Mutating a minibinder against a CHRD domain-containing protein

The target is a CHRD domain-containing protein from Cytophagales, possibly just one domain of it.

Target sequence: MKRFSTMLLLAGLIATTACNNDDKDNTPTVMQASATLNGSQEVPANSSAATGTMTGTYDKGTRTLTYTVTYQGFTPAAGHIHQAAPGQNGGVIVPFSSVASSPIKGSATLTEADAASLMAGNTYVNLHSSTYPNGEIRGNITLK

Starting binder: DPLKQLARHAYVVFIDGDVPGMTDRDARRLRRAIDAILAGRRIRRSLRRIIRVLERIRRRARRRGSAPAVIIATYFLRLFRAALEGRDPPIR

The two are predicted to dock like this:
Amino acid sequence: MKRFSTMLLLAGLIATTACNNDDKDNTPTVMQASATLNGSQEVPANSSAATGTMTGTYDKGTRTLTYTVTYQGFTPAAGHIHQAAPGQNGGVIVPFSSVASSPIKGSATLTEADAASLMAGNTYVNLHSSTYPNGEIRGNITLK
Amino acid sequence: DPLKQLARHAYVVFIDGDVPGMTDRDARRLRRAIDAILAGRRIRRSLRRIIRVLERIRRRARRRGSAPAVIIATYFLRLFRAALEGRDPPIR
Repeated sequence: MKRFSTMLLLAGLIATTACNNDDKDNTPTVMQASATLNGSQEVPANSSAATGTMTGTYDKGTRTLTYTVTYQGFTPAAGHIHQAAPGQNGGVIVPFSSVASSPIKGSATLTEADAASLMAGNTYVNLHSSTYPNGEIRGNITLK
Repeated sequence: DPLKQLARHAYVVFIDGDVPGMTDRDARRLRRAIDAILAGRRIRRSLRRIIRVLERIRRRARRRGSAPAVIIATYFLRLFRAALEGRDPPIR
């Protein structure tokens, strides 16, 4: 009645993909985020002397990104995180509520699609100004 | 939808944010017009209302010497005026 499955199951076990549980992703649940912002990363590039940095954390379980963005050398009018590969321009996924002073701090819960873009390295911080309305300084967000 | 993204961004900045010298009245007027855009109702009328409120905010900011509020309001005026004219907002 129930004797056929014994030995062969053991034979198949170890060599098979029996990765029983959810072994799809071995990266930490909370990852460190960073970006270096400058005008040479804009598309098209510009010669602004302004600089900035982004640091933060990304919690994969909640899809929550926290960020601290510093900038110097200009007065920003707005700031965002955008979705696009490096060297391309894309739409806004996280608007910053204030850029009036450095540092800019905030958090956002991402959609699944935007989280996938972040994990793939296809998101960037962009700070806009009156001189450069499409962006004065930009940096791609990396996770580790 | 670029217009809805712009409307959500303005909500974050003017309603949830801390633009210097924002009044409760400005926030309520902006919120009402933004909500209408997000609901897909009275789009052009709501755009005109947003522009008028932003112009008031900028005038007040200029009188008070608030450079940050002038800069922020001017940025959003450019975007909402482009939208009213049927152009995509210049956000990349």

All structures and binding effects described here are predicted by computer, and none is a laboratory measurement.

Step 1. The starting binder has no reliable pose on the target, so its residues have no known partners. What happens with glutamine in place of Ile72 and methionine in place of Arg92? Prediction: affinity increases, and the variant becomes the parent sequence, the design on which further mutations are made. Met92 rests against target His80, and its backbone hydrogen-bonds to target His80, His82 and His128. Gln72 only grazes target Ala77 and Ser97. The histidine cluster may anchor the binder's tail, but neither mutation can be credited separately.

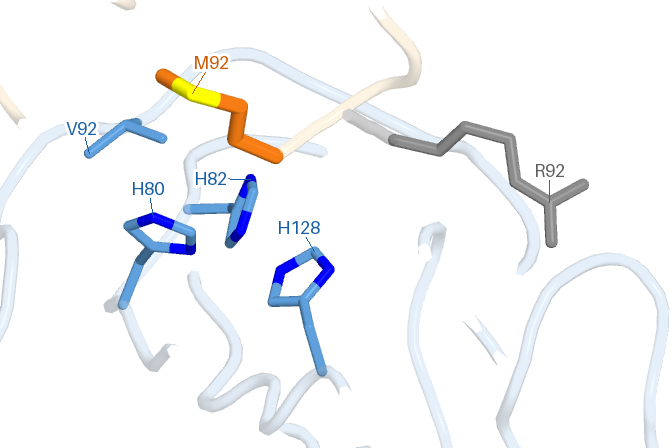
Methionine in place of binder Arg92, with the old binder overlaid on the new pose: old side chain gray, new one orange, and target His80, His82, Val92 and His128 blue. Dashes in these pictures mark polar contacts in a single prediction; some don't hold up in repeat predictions, and the text doesn't count them.

Step 2. Binder Pro90 brushes target Asn134, while Met92 holds the three target histidines. What follows from serine in place of Pro90 and arginine in place of Met92? Prediction: a gain, and both mutations are kept. The pose shifts. Ser90 has no lasting partner, while Arg92 hydrogen-bonds to the target's Val43 backbone, bonds through its own backbone to His82 and lies against Asn134. Binder Ile91 trades target Asn89 for Val92, and binder Tyr75 loses its hydrogen bond to His128 and its contact with Pro133. Removing proline may let the tail settle differently.

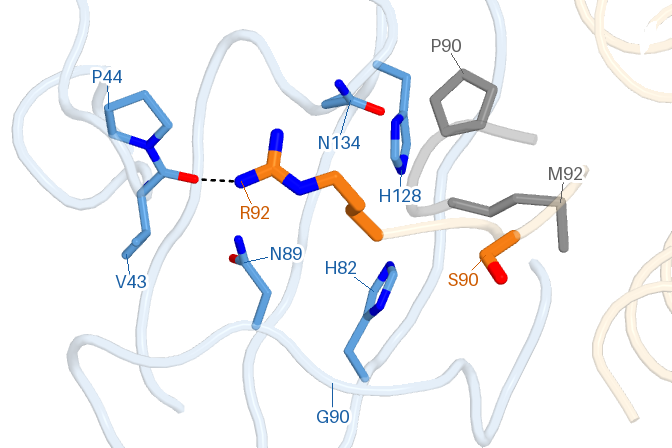
Serine in place of binder Pro90 and arginine in place of Met92, with target Val43, His82, His128 and Asn134.

Step 3. Val12, in the binder's first helix, sits against target Pro95 and Ser97. How does histidine in place of Val12 fare? Prediction: affinity decreases, so the parent sequence stands. His12 touches the same two residues, leaving the loss unexplained by contacts alone. A larger, polar ring may fit this spot less comfortably than compact valine.

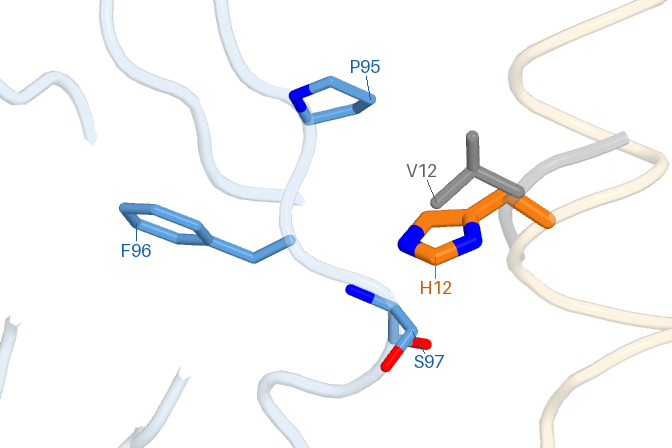
Histidine in place of binder Val12, beside target Pro95, Phe96 and Ser97.

Step 4. In the binder's fourth helix, Ile71 meets target Thr75 and Ala77, and Tyr75 covers target Ala77, Ala78 and His128. What about glutamate in place of Ile71 and aspartate in place of Tyr75? Prediction: a large loss, and the pair is discarded. No reliable pose remains. Two negative charges probably suit this alanine-rich strand poorly, though their separate effects are unknown.

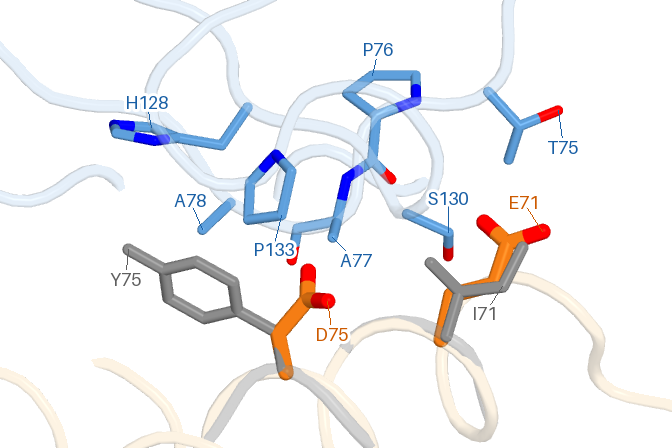
Glutamate in place of binder Ile71 and aspartate in place of Tyr75, overlaid on the parent pose near target Thr75, Ala77, Ala78 and His128.

Step 5. Binder Ile71 still touches target Thr75 and Ala77. What does alanine in place of Ile71 do? Prediction: affinity increases, and Ala71 joins the parent sequence. It keeps the contact with target Ala77 and gives up Thr75. Alanine favors helices, and its small size may let this one sit more easily against the target.

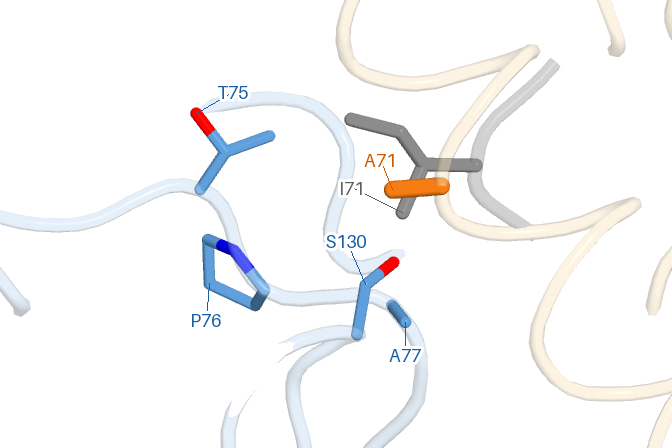
Alanine in place of binder Ile71, near target Thr75, Pro76 and Ala77.

Step 6. Binder Val13 skims target Phe96 and Ser97. Binder Arg92 hydrogen-bonds to target Val43 and His82 and touches Asn89 and Asn134. What comes of alanine in place of Val13 and glutamate in place of Arg92? Prediction: affinity decreases sharply, and neither is kept. Ala13 grazes only Ser97. Glu92 loses both hydrogen bonds and makes just glancing contacts with target Asn89, Gly90, Asn126, His128 and Asn134. A loosened tail is plausible, but the smaller residue at 13 could also contribute.

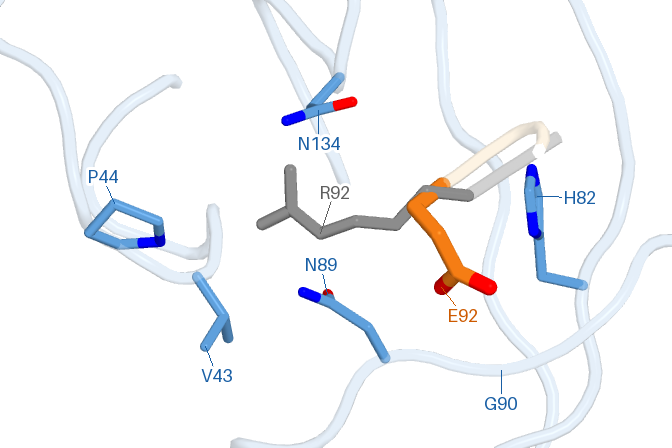
Glutamate in place of binder Arg92, with target Val43, His82, Asn89 and Asn134.

Step 7. Binder Tyr75 lies across target Ala77, Ala78 and His128. What is the effect of serine in place of Tyr75? Prediction: a large loss, leaving the parent sequence unchanged. The binder no longer finds a dependable pose. Serine keeps a hydroxyl but lacks the ring, which suggests that broad aromatic coverage matters here. Removing that ring could also account for step 4.

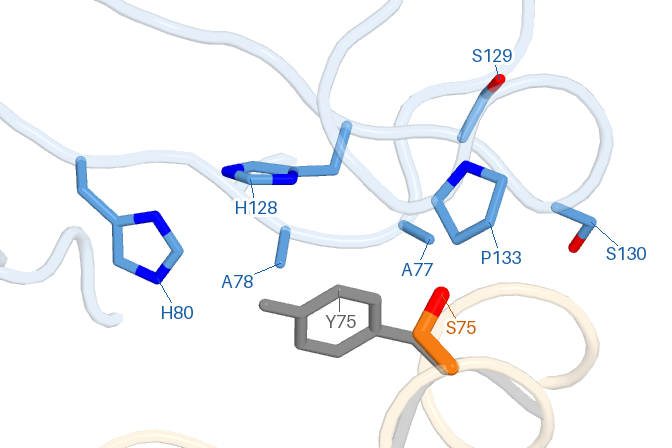
Serine in place of binder Tyr75, overlaid on the parent pose near target Ala77, Ala78 and His128.

Step 8. With Ala71 present, binder Val12 rests on target Ser97 alone. How does histidine in place of Val12 behave in this setting? Prediction: a loss again, so valine stays. His12 reaches both Pro95 and Ser97 on the target, but touching more residues need not mean fitting better.

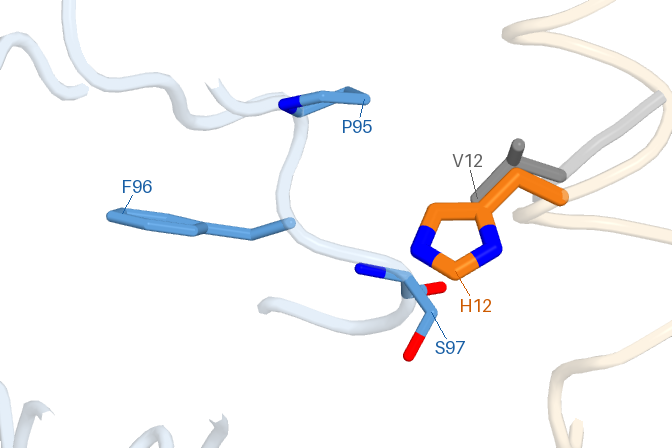
Histidine in place of binder Val12, with target Pro95, Phe96 and Ser97.

Step 9. Binder Gln72, in the fourth helix, contacts target Ala77. What happens with isoleucine in place of Gln72, restoring the starting residue? Prediction: a gain, carried into the parent sequence. Ile72 touches both Ala77 and Val99 of the target, a nonpolar pair that probably suits it better than glutamine's amide. In a binder loop, Asp18 now hydrogen-bonds to target Ser98 and Pro20 meets target Ala100. Step 1 may therefore have gained despite its glutamine.

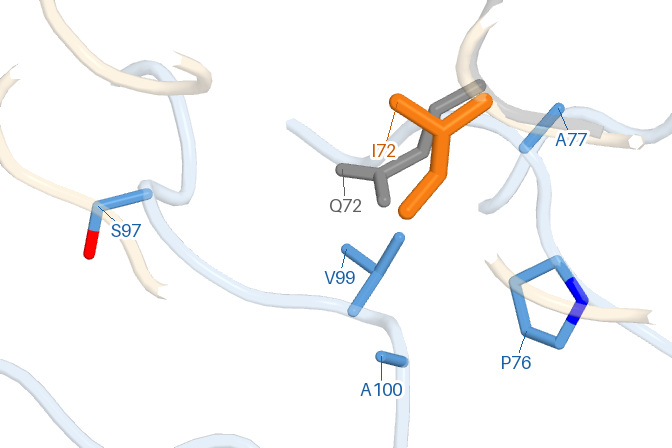
Isoleucine in place of binder Gln72, near target Ala77, Val99 and Ala100.

Step 10. Binder His9, in the first helix, hydrogen-bonds to target His80 and presses against His80 and Pro95. Binder Val12 touches target Pro95 and Ser97. What results from aspartate in place of His9 with histidine in place of Val12? Prediction: affinity decreases greatly, and both are dropped. The pose becomes uncertain. His12 alone cost less in earlier steps, which casts suspicion on Asp9.

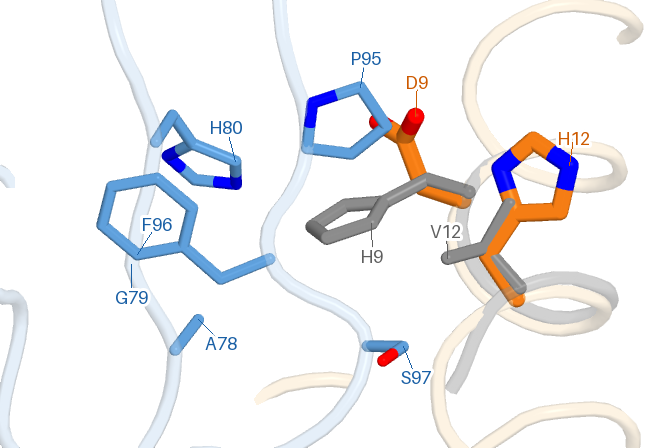
Aspartate in place of binder His9 and histidine in place of Val12, overlaid on the parent pose by target His80, Pro95 and Ser97.

Step 11. Binder Val12 has the same partners, while Ala39 in the second helix has none. What about histidine in place of Val12 and arginine in place of Ala39? Prediction: a loss, and the parent sequence is retained. His12 keeps target Pro95 and Ser97 and adds a hydrogen bond to the Pro95 backbone. Arg39 makes no stable contact. The result resembles His12 alone, so the new bond apparently does not compensate.

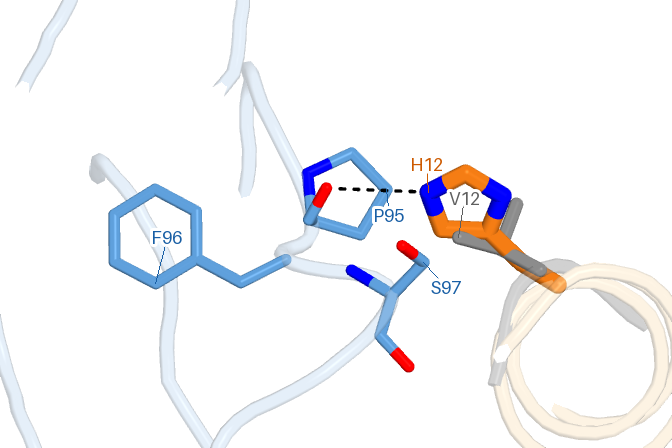
Histidine in place of binder Val12, next to target Pro95, Phe96 and Ser97.

Step 12. Gly17, in a binder loop, brushes target Ser97, and Arg78, in the fourth helix, leans on target Pro133. How do aspartate in place of Gly17 and isoleucine in place of Arg78 fare? Prediction: a large loss, so both are rejected. Asp17 touches and hydrogen-bonds to Ser97, and Ile78 keeps Pro133. The binder gains contacts with target Asn126, Ser130 and Pro133 elsewhere, but Val12, Asp18 and Pro20 lose target Pro95, Ser98 and Ala100, respectively. The loop may need glycine's flexibility, although Ile78 could share the blame.

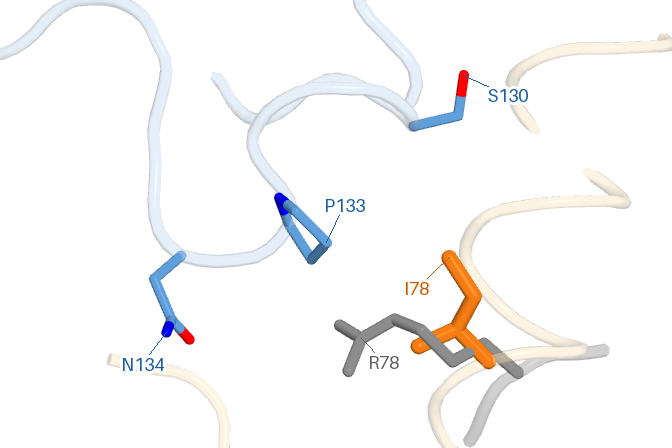
Isoleucine in place of binder Arg78, with target Ser130, Pro133 and Asn134.

Step 13. Binder Leu79, in the fourth helix, has no persistent contact with the target. What does methionine in place of Leu79 do? Prediction: affinity decreases, and leucine remains. Met79 has no target partner either, so the contacts offer no explanation. The effect may lie in the binder's own packing.

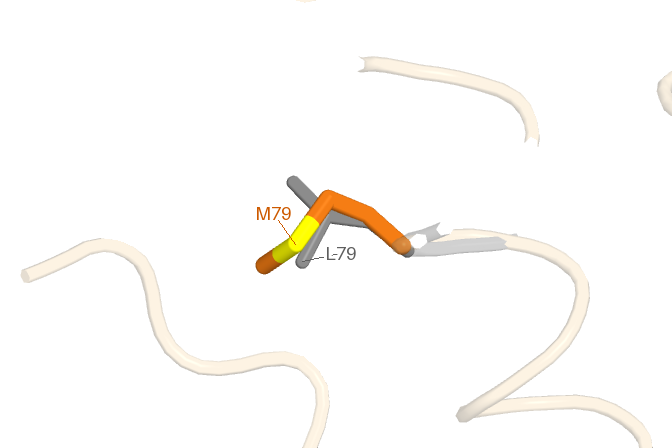
Methionine in place of binder Leu79, with no target residue close enough to show.

Step 14. In the binder's tail, Ile91 touches target Val92, and Arg92 now rests only on target Asn134. What follows from leucine in place of Ile91 and glutamine in place of Arg92? Prediction: affinity decreases steeply, and the pair is set aside. Leu91 loses steady contact, and Gln92 merely skims target Pro133 and Asn134. Isoleucine's branching may matter, but the two mutations cannot be separated.

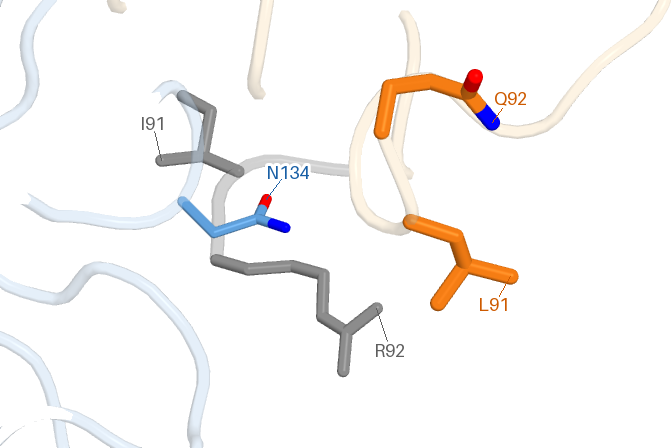
Leucine in place of binder Ile91 and glutamine in place of Arg92, with the old binder overlaid on the new pose near target Asn134.

Step 15. Binder Arg92 lies against target Asn134. What happens with tyrosine in place of Arg92 as the only mutation? Prediction: essentially no change, and the parent sequence keeps arginine. Tyr92 settles on target Gly90 instead. A positive charge seems unnecessary here, perhaps because another large side chain can find its own resting place.

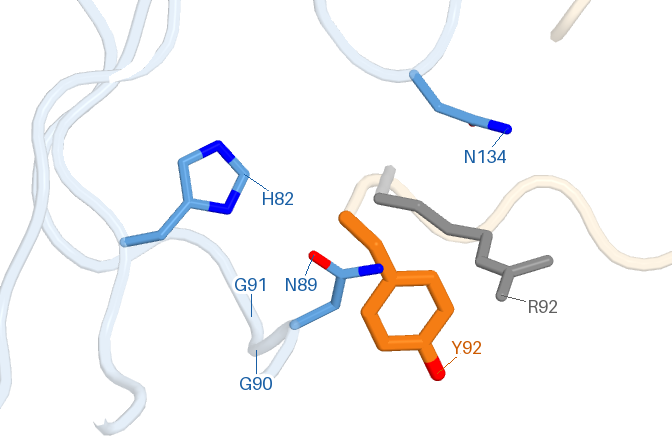
Tyrosine in place of binder Arg92, with target His82, Asn89, Gly90 and Asn134.

Step 16. Binder Gly17 grazes target Ser97, and binder Pro20 contacts target Ala100. What comes of asparagine in place of Gly17 and aspartate in place of Pro20? Prediction: a large loss, and neither is adopted. Asn17 touches Ser97 and hydrogen-bonds to its backbone, but Asp20 has no steady partner and binder Asp18 loses its bond to target Ser98. Glycine and proline both shape loops, so either replacement could disturb this one.

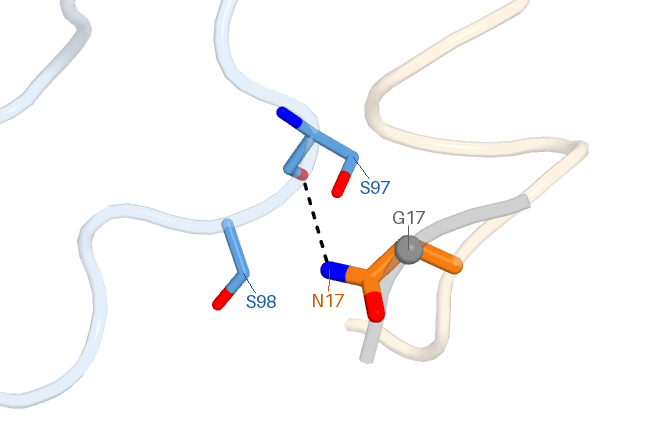
Asparagine in place of binder Gly17, beside target Ser97 and Ser98.

Step 17. Binder His9 hydrogen-bonds to target His80 and nestles against His80 and Pro95. What does aspartate in place of His9 do by itself? Prediction: affinity decreases sharply, so histidine stays. No trustworthy pose is found, showing that this mutation could suffice to explain step 10. Short, charged aspartate probably cannot reproduce the ring's combination of packing and hydrogen bonding.

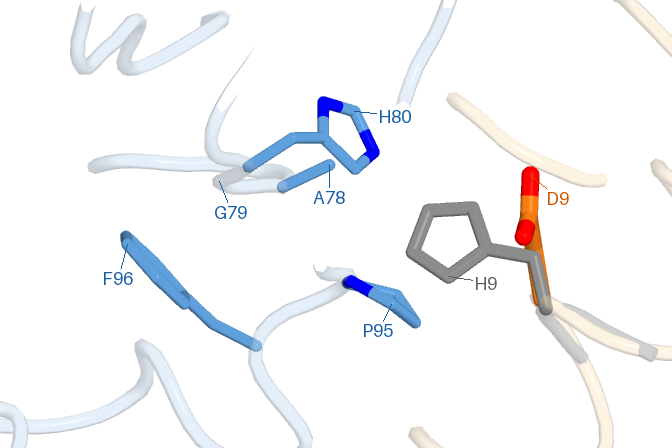
Aspartate in place of binder His9, overlaid on the parent pose near target His80, Pro95 and Phe96.

Step 18. Binder Asp26, in the second helix, makes no regular contact with the target. What about glutamate in place of Asp26? Prediction: affinity is about the same, and the mutation is not kept. Glu26 preserves the charge and likewise has no partner. The bond from binder Asp18 to target Ser98 disappears, suggesting that it contributes little.

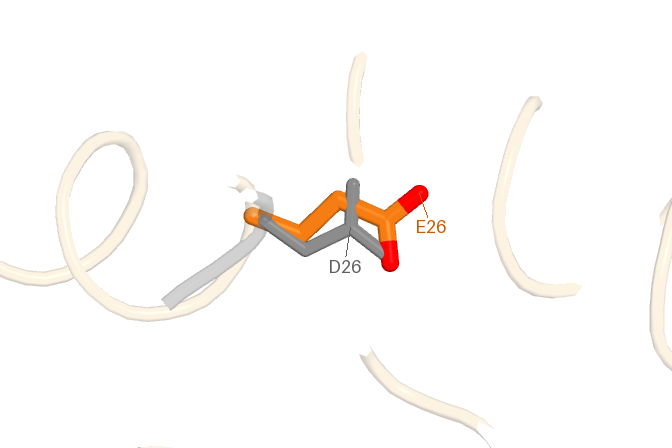
Glutamate in place of binder Asp26, with no target residue near enough to draw.

Step 19. Binder Ile91 rests on target Val92. What is the effect of serine in place of Ile91? Prediction: a large loss, and the parent sequence stands. The binder has no reliable pose. Small, polar serine presumably cannot supply the hydrophobic contact that holds the tail.

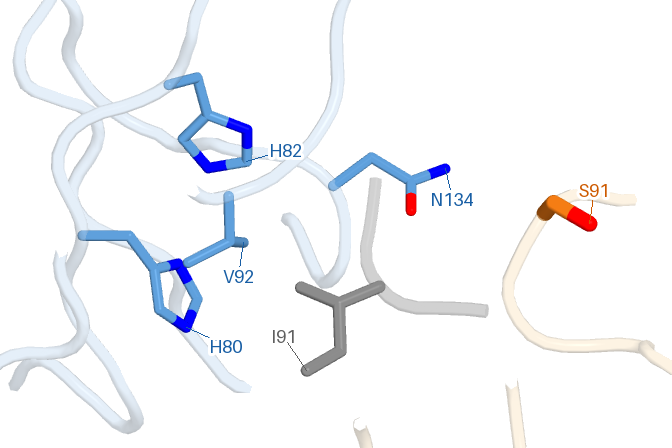
Serine in place of binder Ile91, overlaid on the parent pose near target His80, His82, Val92 and Asn134.

The best design overall comes from step 9. It differs from the start only by Ala71 and Ser90, yet shows a large predicted gain and a confidently modelled interface.

Final binder: DPLKQLARHAYVVFIDGDVPGMTDRDARRLRRAIDAILAGRRIRRSLRRIIRVLERIRRRARRRGSAPAVAIATYFLRLFRAALEGRDPSIR

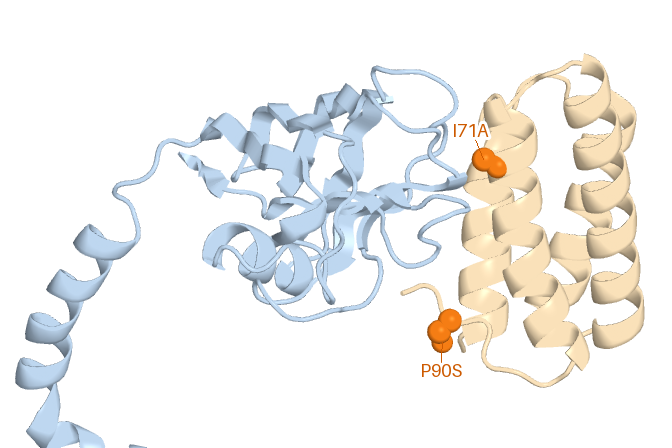
The final complex, with the target pale blue, the binder pale orange and the side chains that differ from the start as orange spheres.

Against this target, the predictions favor three main anchors on the binder: histidine at 9 against target His80 and Pro95, tyrosine's ring at 75 across target Ala77, Ala78 and His128, and isoleucine at 91 on target Val92. Around them, they favor compact valine at 12 by target Pro95 and Ser97, small alanine at 71 on Ala77, and hydrophobic isoleucine at 72 between Ala77 and Val99. Position 92 accepts arginine or tyrosine.

The evidence is weaker for keeping binder Gly17, Pro20 on target Ala100, Arg78 on target Pro133, and Ser90, since each is tested only in a pair. Binder Pro68 also touches target Ala100 but is never varied.

The predictions argue against small polar or acidic replacements at the anchors, histidine at 12 and methionine at 79. They also discourage trading well-fitted nonpolar contacts for an extra hydrogen bond.